# Nanobody variants against an Asp23/Gls24 family protein

The target is an Asp23/Gls24 family envelope stress response protein from Actinomycetes.

Target sequence: MSADSGAQDRAEQIAAAVCSLPGVAGLHGGMFGEVGTYLPGRRVVGVRIGESRVAVHVSLVLDAPVLDTAAAVRTAAQQVVALPVDVTVEDIVPESFS

Starting nanobody, numbered sequentially: EVQLVESGGGLVQPGGSLRLSCAASGFPFSLHHMGWFRQAPGQEREFVALITKSGGGTDYSDSAKGRFTISRDNAKNTVYLQMNSLKPEDTGVYFCAATLLAPGSRRPETFDYWGQGTQVTVSS

Structure prediction before any mutation:
């Protein structure tokens, strides 16, 4: 697998790992839709893998402990890419939205 | 290859019922929120219903609420729309759609994957 193919797989792996966590309602593309990784025919919204850092943007459910959940998101992403991860909680939504 | 394939459309009289199905493949279905949209000729694609990835939450347009029920079967990678008490205004092409984005917007541009649609015609 080439480095470019590995990067695409990792963005999808991060998205899957993050979206499987308790308290995460889903990904969020940022205030202006700017956060994402382009893939052929689609985009992984809410995950950006840079040369030295990863950005992950999420919406959390209302009753989730925000700091603990954000830390879990960071840890899950770090298991995939072994880079520093910046987690941004963009929105809090009702639990029924999870 | 990602695929969403709708089925179950057809011609039905007012007051009738239809059940739409959408078979999904090529992506992690159980992690996606799923929705139904519809489009009448000359109209923009309009939100009908959404079900959260767990199946624990649903959202309906005003026109669908009380008449339509969205459901999903994650073991079969399939989402359904049960449509009861159909009206001529429900006529259109119905599209299945999927997103990893948290629900909060009913806008089509927030959905990542789309099916080709199935025709529903409600006519006397």
């Amino acid at each position: 697998m080439s480095a470019d193919s590995g990067a695409q797989d990792r963005a999808e792996q991060i998205a899957a790992a993050v979206c499987s966590l308790p308290g995460v309602a889903g990904l969020h593309g940022g205030m202006f839709g700017e956060v994402g990784t382009y893939l052929p025919g689609r985009r992984v919204v809410g995950v950006r893998i840079g040369e030295s850092r990863v950005a992950v943007h999420v919406s959390l459910v209302l009753d989730a402990p925000v700091l603990d959940t954000a830390a879990a998101v960071r840890t899950a992403a770090q298991q995939v890419v072994a880079l520093p991860v910046d987690v941004t909680v963009e929105d809090i939504v009702p639990e029924s939205f999870s | 290859e990602v695929q969403l394939v709708e089925s179950g459309g057809g011609l039905v009289q007012p007051g009738g019922s239809l059940r739409l199905s959408c078979a999904a493949s090529g992506f992690p279905f159980s992690l996606h929120h799923m929705g139904w949209f519809r489009q009448a000729p000359g109209q923009e694609r309009e939100f009908v219903a959404l079900i959260t990835k767990s199946g624990g939450g649903t959202d309906y347009s005003d026109s669908a609420k009380g008449r339509f029920t969205i459901s999903r079967d994650n073991a079969k990678n399939t989402v359904y729309l049960q449509m009861n008490s159909l009206k001529p205004e429900d006529t259109g092409v119905y599209f299945c759609a999927a997103t990893l984005l948290a629900p909060g917007s009913r806008r089509p541009e927030t959905f990542d994957y789309w099916g080709q649609g199935t025709q529903v015609t409600v006519s006397s």

All structures and binding effects described here are computed, not measured.

Round 1. Changing T to H at position 52 and S to Q at position 54 is expected to weaken binding greatly. In the starting binder's CDR2, T52 rests against target F97 and S54 hydrogen-bonds to the backbone of target S98. The variant cannot be placed reliably, perhaps because larger side chains crowd the target's C-terminal end.

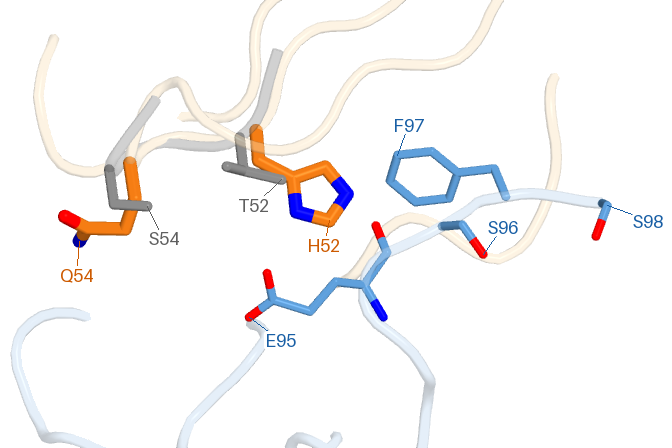
T to H at 52 and S to Q at 54 (old side chains gray, new orange), beside target E95 to S98 (blue). Dashes in these pictures mark polar contacts in a single prediction; a bond that most other predictions lack is treated as absent in the text.

Round 2. Versus the running best, L to A at position 101 is predicted to bind better, and is carried forward. In CDR3, the leucine touches target L27, H28 and V45, whereas alanine keeps only V45. Lost contacts do not explain a gain, though a smaller residue may let the loop settle more easily.

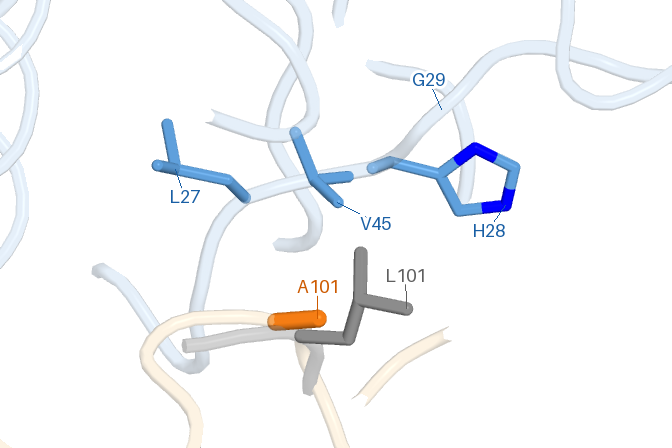
L to A at 101, beside target L27, H28 and V45.

Round 3. With P to F at position 103 and F to Y at position 111, predicted engagement with the target fades sharply. The proline lies against target F97, while binder F111 has no stable partner. No dependable model of the complex emerges, and this round cannot separate the two changes.

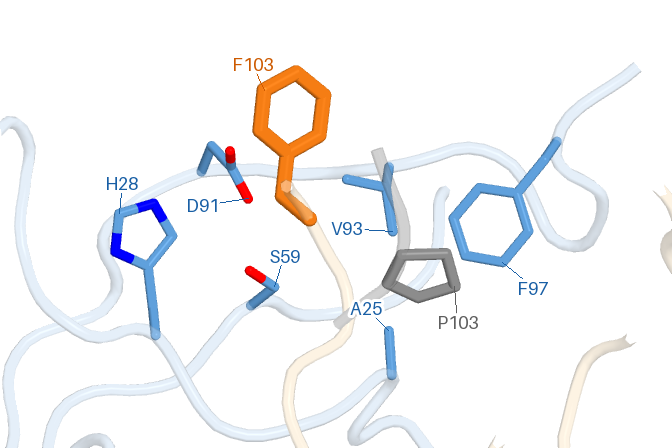
P to F at 103, near target D91, V93 and F97.

Round 4. Calculations indicate that A to L at position 102 with P to D at position 103 favors complex formation, and both are carried forward. The leucine retains contact with target A25 and the backbone pairing with L27, gives up G26, and adds a hydrogen bond from its backbone to target S59. The aspartate leaves target F97 to touch H28 and bond to the G29 backbone. Binder S54 also gains bonds to target S96 and S98, so added hydrogen bonding may underlie the improvement.

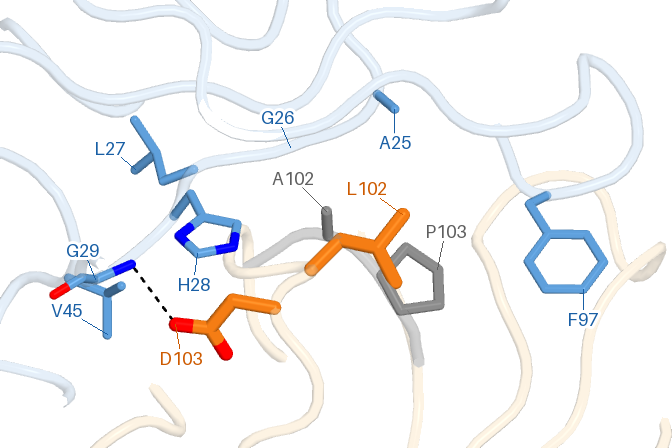
A to L at 102 and P to D at 103, with target A25 to G29 and F97.

Round 5. What F to Y at position 111 produces is much weaker predicted binding. The phenylalanine only grazes target R42, and tyrosine makes no lasting contact. Binder A101 gains target L27, but binder L102 loses its bond to target S59. The added hydroxyl may therefore act indirectly, through the shape of CDR3.

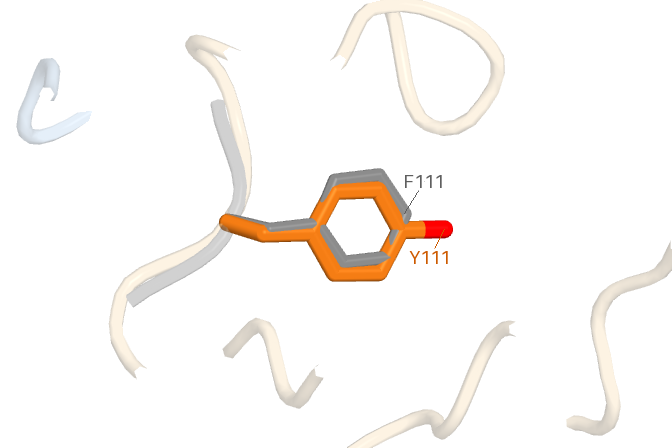
F to Y at 111, with no target residue close enough to draw.

Round 6. Under L to M at position 31, L to I at position 102 and D to Y at position 112, the modelled interface becomes far weaker. Beforehand, binder L31 touches target S20, binder L102 pairs with the target L27 backbone, and binder D112 forms a salt bridge with target R42. The variant has no reliable placement. Losing the charge pair or adding beta-branching at 102 could each contribute.

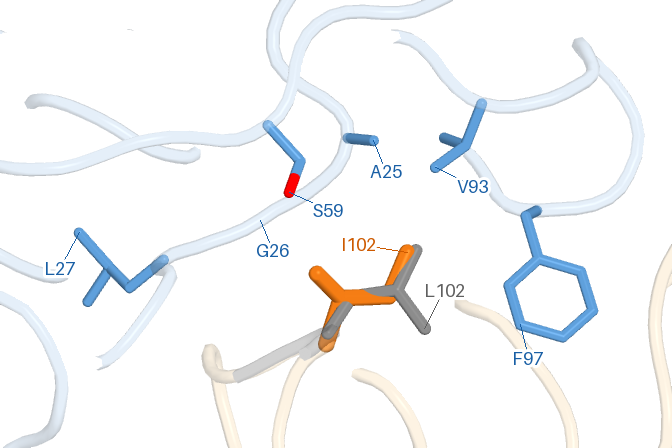
L to I at 102, near target A25, L27 and S59.

Round 7. Changing L to A at position 102, D to P at position 103 and S to L at position 105 is expected to improve binding, and this variant becomes the running best. Alanine keeps the backbone bonds and adds target F97, while proline trades target H28 and G29 for D91 and V93. Where serine has no stable partner, leucine meets target F97, as binder H33 now does.

With 102 and 103 restored, this design differs from the lower-ranked round 2 variant only at 105. The leucine is thus favorable in that setting, plausibly because it covers the aromatic ring with nonpolar surface.

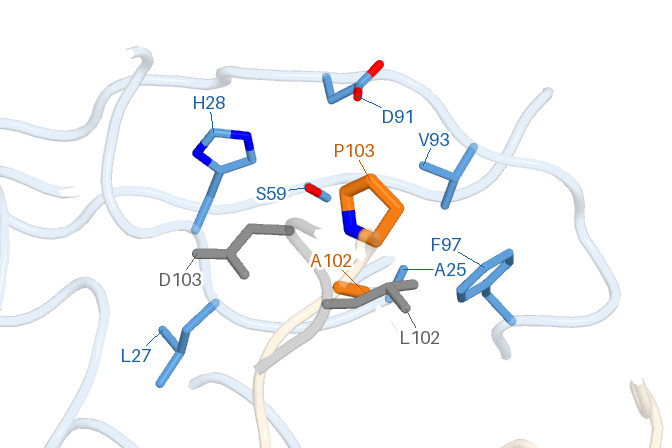
L to A at 102 and D to P at 103, near target A25, D91, V93 and F97.

Round 8. Versus the running best, the combination of G to E at position 57, A to Y at position 101 and D to S at position 112 is predicted to bind far worse. Glutamate touches target S96 and F97 and bonds to S96, but lacks glycine's backbone pairing with it. Replacing marginal contacts, tyrosine reaches target H28 and V45, and serine bonds to the target R43 backbone. Lost pairing or renewed bulk at 101 may outweigh these additions.

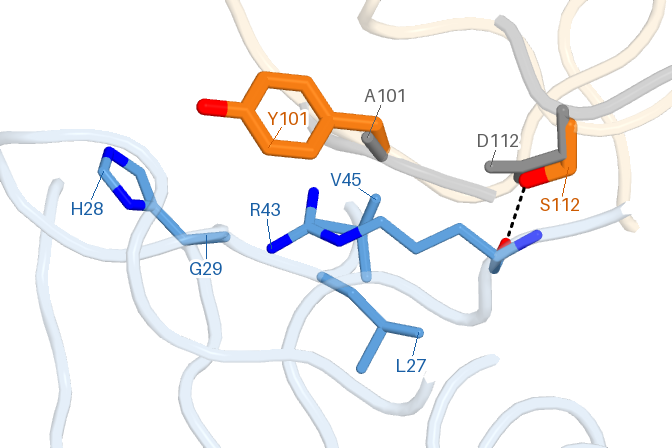
A to Y at 101 and D to S at 112, with target H28, R43 and V45.

Round 9. With L to F at position 31 and T to Y at position 52, predicted engagement falls steeply. Phenylalanine keeps the contacts with target A16 and S20. Tyrosine still lies against target S96 and F97 but loses threonine's hydrogen bond to the S96 backbone, which may require a short side chain.

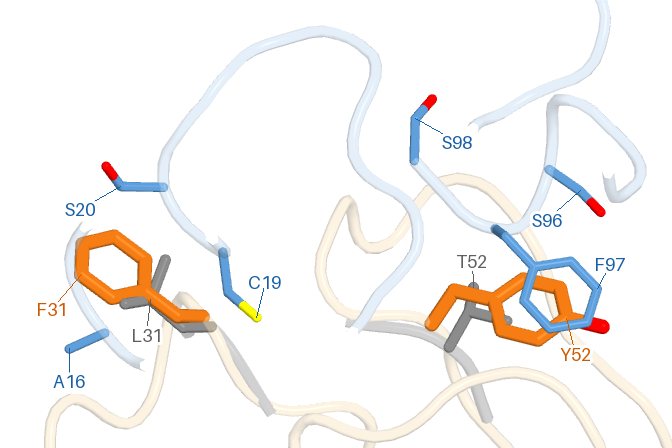
L to F at 31 and T to Y at 52, with target A16, S20, S96 and F97.

Round 10. Calculations indicate that P to L at position 28, L to E at position 31 and G to D at position 56 together strongly disfavor complex formation. The proline and glycine only brush the target, while binder L31 sits on helical target residues A16 and S20. A charge may suit that small patch poorly, but no trustworthy structure of the variant supports this.

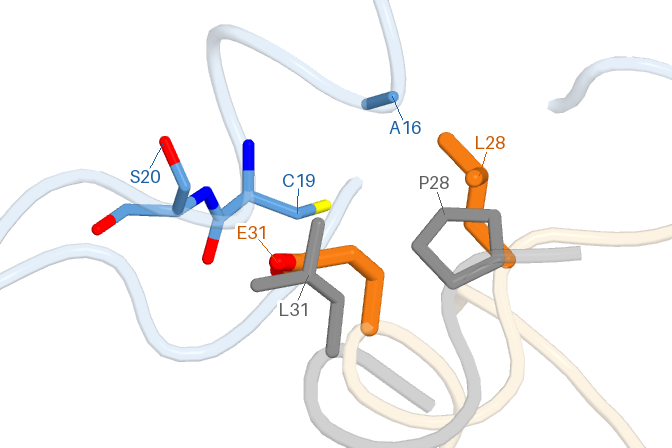
L to E at 31 and P to L at 28, beside target A16, C19 and S20.

Round 11. What T to K at position 52 produces is far weaker computed binding. Threonine fits against target S96 and F97 and bonds to the S96 backbone, whereas lysine merely skims that segment. Binder H33 and A102 also lose target F97, and binder S54 loses its bond to target S98. The long, charged side chain appears to dislodge the target's C-terminal end.

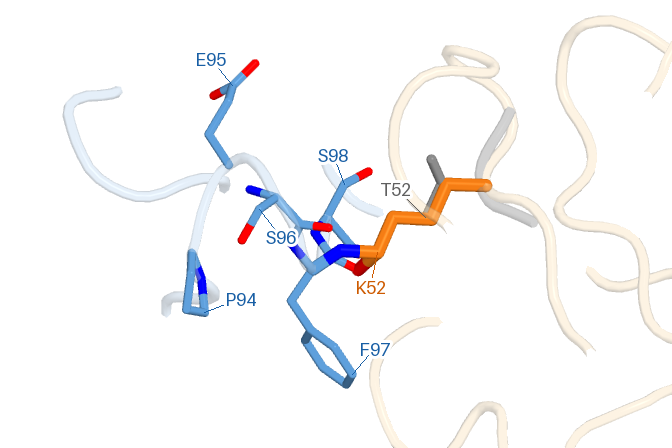
T to K at 52, beside target P94 to S98.

Round 12. Under K to N at position 53 and S to D at position 54, the modelled interface becomes much weaker. Lysine bonds to the backbone of target C19 and V24, and serine to that of target S98. Neither replacement holds a contact, and binder T52 loses target S96. Asparagine probably lacks the reach, and aspartate cannot donate a hydrogen bond as serine can.

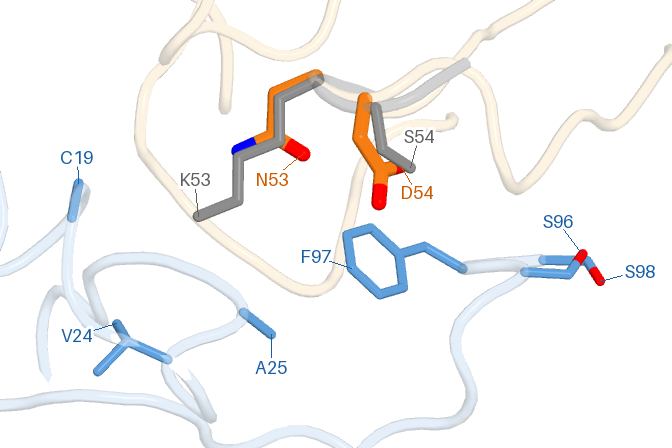
K to N at 53 and S to D at 54, with target C19, V24 and S98.

Round 13. Changing G to I at position 56, L to I at position 100 and D to W at position 112 is expected to weaken binding greatly. Binder I56 loses a faint contact with target S96. Binder I100 preserves leucine's contacts with target A15, C19 and L27, and tryptophan lies against target Y38, R42 and R43, where aspartate only grazes the arginines. These contacts do not explain the decline.

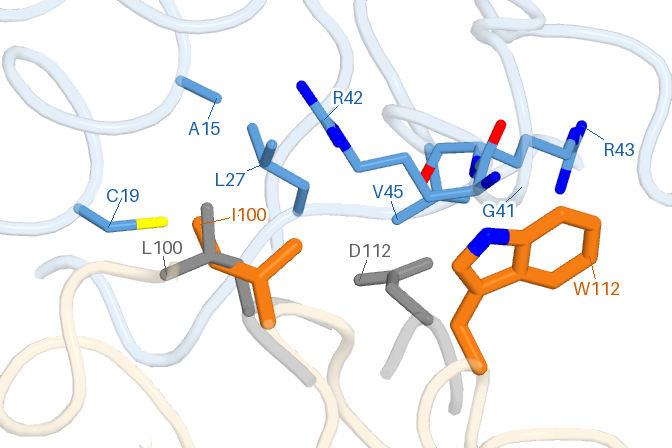
L to I at 100 and D to W at 112, with target A15, C19, L27, R42 and R43.

Round 14. Versus the running best, A to V at positions 101 and 102 with P to I at position 103 is predicted to bind far worse. Binder V101 meets target V45, and isoleucine keeps target D91 but not V93. Binder V102 exchanges target F97 for V93 and loses its backbone bonds to target L27 and S59. Consecutive beta-branched residues may distort the loop's pairing with the target strand.

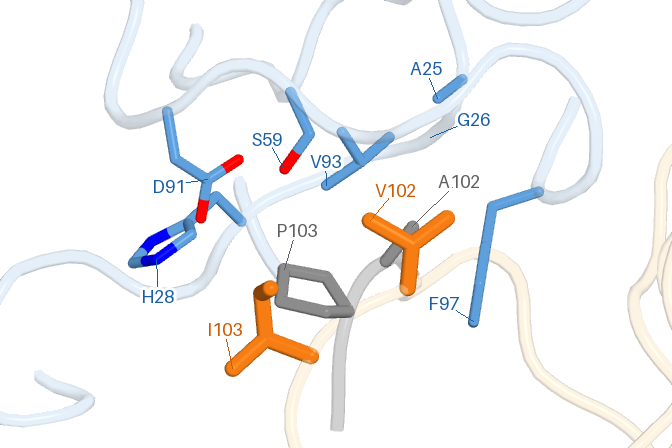
A to V at 102 and P to I at 103, near target A25, S59, D91 and V93.

Round 15. With L to F at position 31 alone, predicted engagement fades. Contact shifts from target A16 and S20 to C19 and S20, and binder P103 loses target D91. The ring seems to fit this helix less well than leucine. The steeper fall in round 9 suggests that tyrosine at 52 carries its own cost.

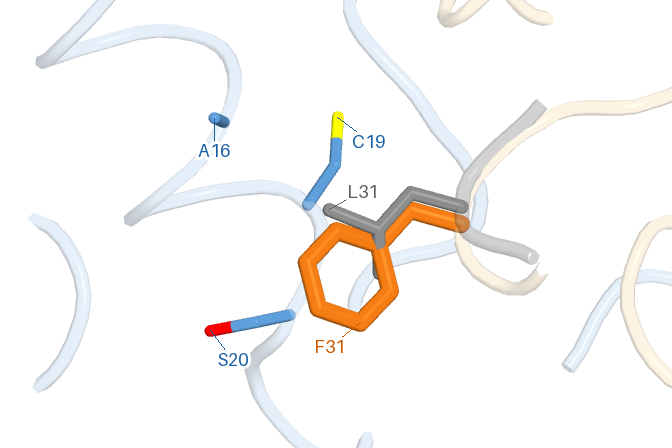
L to F at 31, beside target A16, C19 and S20.

Round 16. Calculations indicate that A to S at position 102, D to G at position 112 and Y to D at position 113 together disfavor complex formation. Serine keeps the backbone bonds but loses target F97, as does binder H33. Glycine only brushes target R42, while the new aspartate replaces tyrosine's packing there with a salt bridge. That charge pair apparently cannot offset the lost packing.

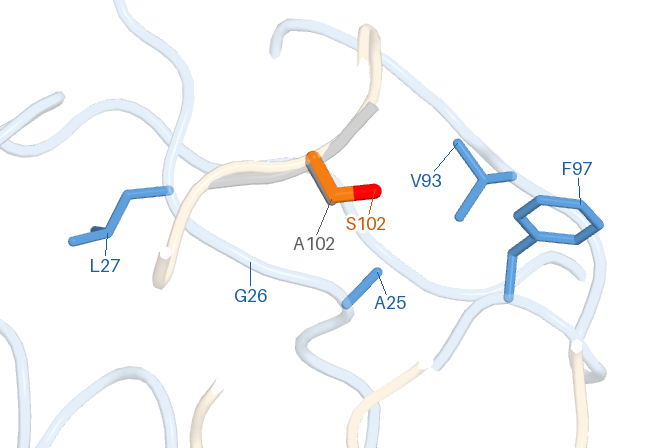
A to S at 102, near target A25, L27 and F97.

Round 17. What T to E at position 52, L to H at position 100 and Y to G at position 113 produce is far weaker predicted binding. The original residues contact the target's C-terminal end, its nonpolar A15, C19 and L27 patch, and its R42, respectively. The variant cannot be positioned with confidence, and the added charge, added polarity or missing ring could each be responsible.

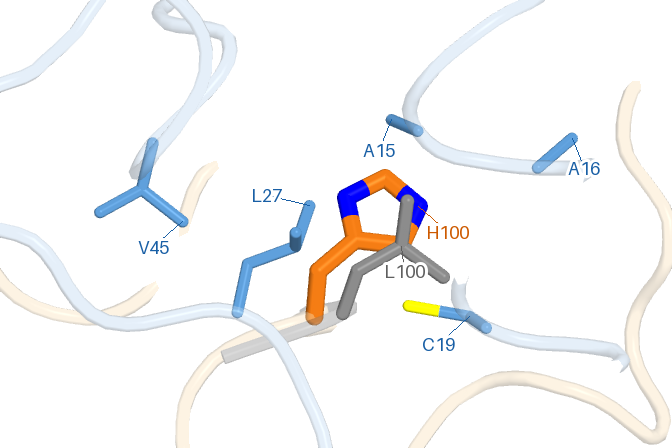
L to H at 100, laid onto the earlier design's pose, with target A15, C19 and L27.

Round 18. Under H to Y at position 33, the modelled interface becomes weaker. Tyrosine keeps the bond to the target A25 backbone but leans on A25 instead of F97. Although binder L50 and D59 pick up target F97, binder T52 loses target S96 and binder K53 loses target S98. The larger ring may shift the C-terminal end out of its fit with CDR2.

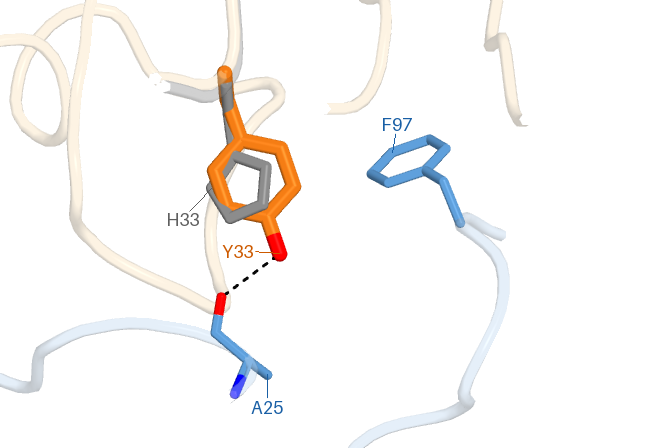
H to Y at 33, with target A25 and F97.

The best design overall comes from round 7 and differs from the start by L to A at position 101 and S to L at position 105. It is predicted to bind far better than the start, with a confidently modelled interface.

Final sequence: EVQLVESGGGLVQPGGSLRLSCAASGFPFSLHHMGWFRQAPGQEREFVALITKSGGGTDYSDSAKGRFTISRDNAKNTVYLQMNSLKPEDTGVYFCAATLAAPGLRRPETFDYWGQGTQVTVSS

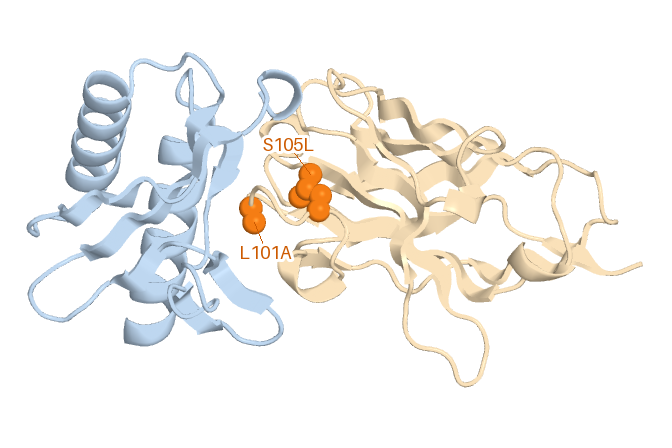
The final complex, with the target pale blue, the binder pale orange and side chains that differ from the start as orange spheres.

The predictions favor a binder that pairs with the target strand around L27 while enclosing target F97. In CDR3, L100 and A102 supply the backbone pairing, with the leucine also covering target A15 and C19. Alanine is preferred at 101 and leucine at 105. Binder P103 rests on target D91 and V93, and binder Y113 on target R42.

In CDR1 and CDR2, the models favor leucine at 31 against the target helix, histidine at 33 beside target A25 and F97, and a long hydrogen-bond donor at 53. Short hydroxyl side chains at 52 and 54, with glycine at 57, hold the backbone of the target's C-terminal end.

Single changes argue against phenylalanine at 31, lysine at 52 and tyrosine at 33 or 111. Combined changes suggest, less directly, avoiding other large residues at 52 and a beta-branched run from 101 to 103. Extra side-chain contacts generally do not compensate for lost backbone hydrogen bonds in these predictions.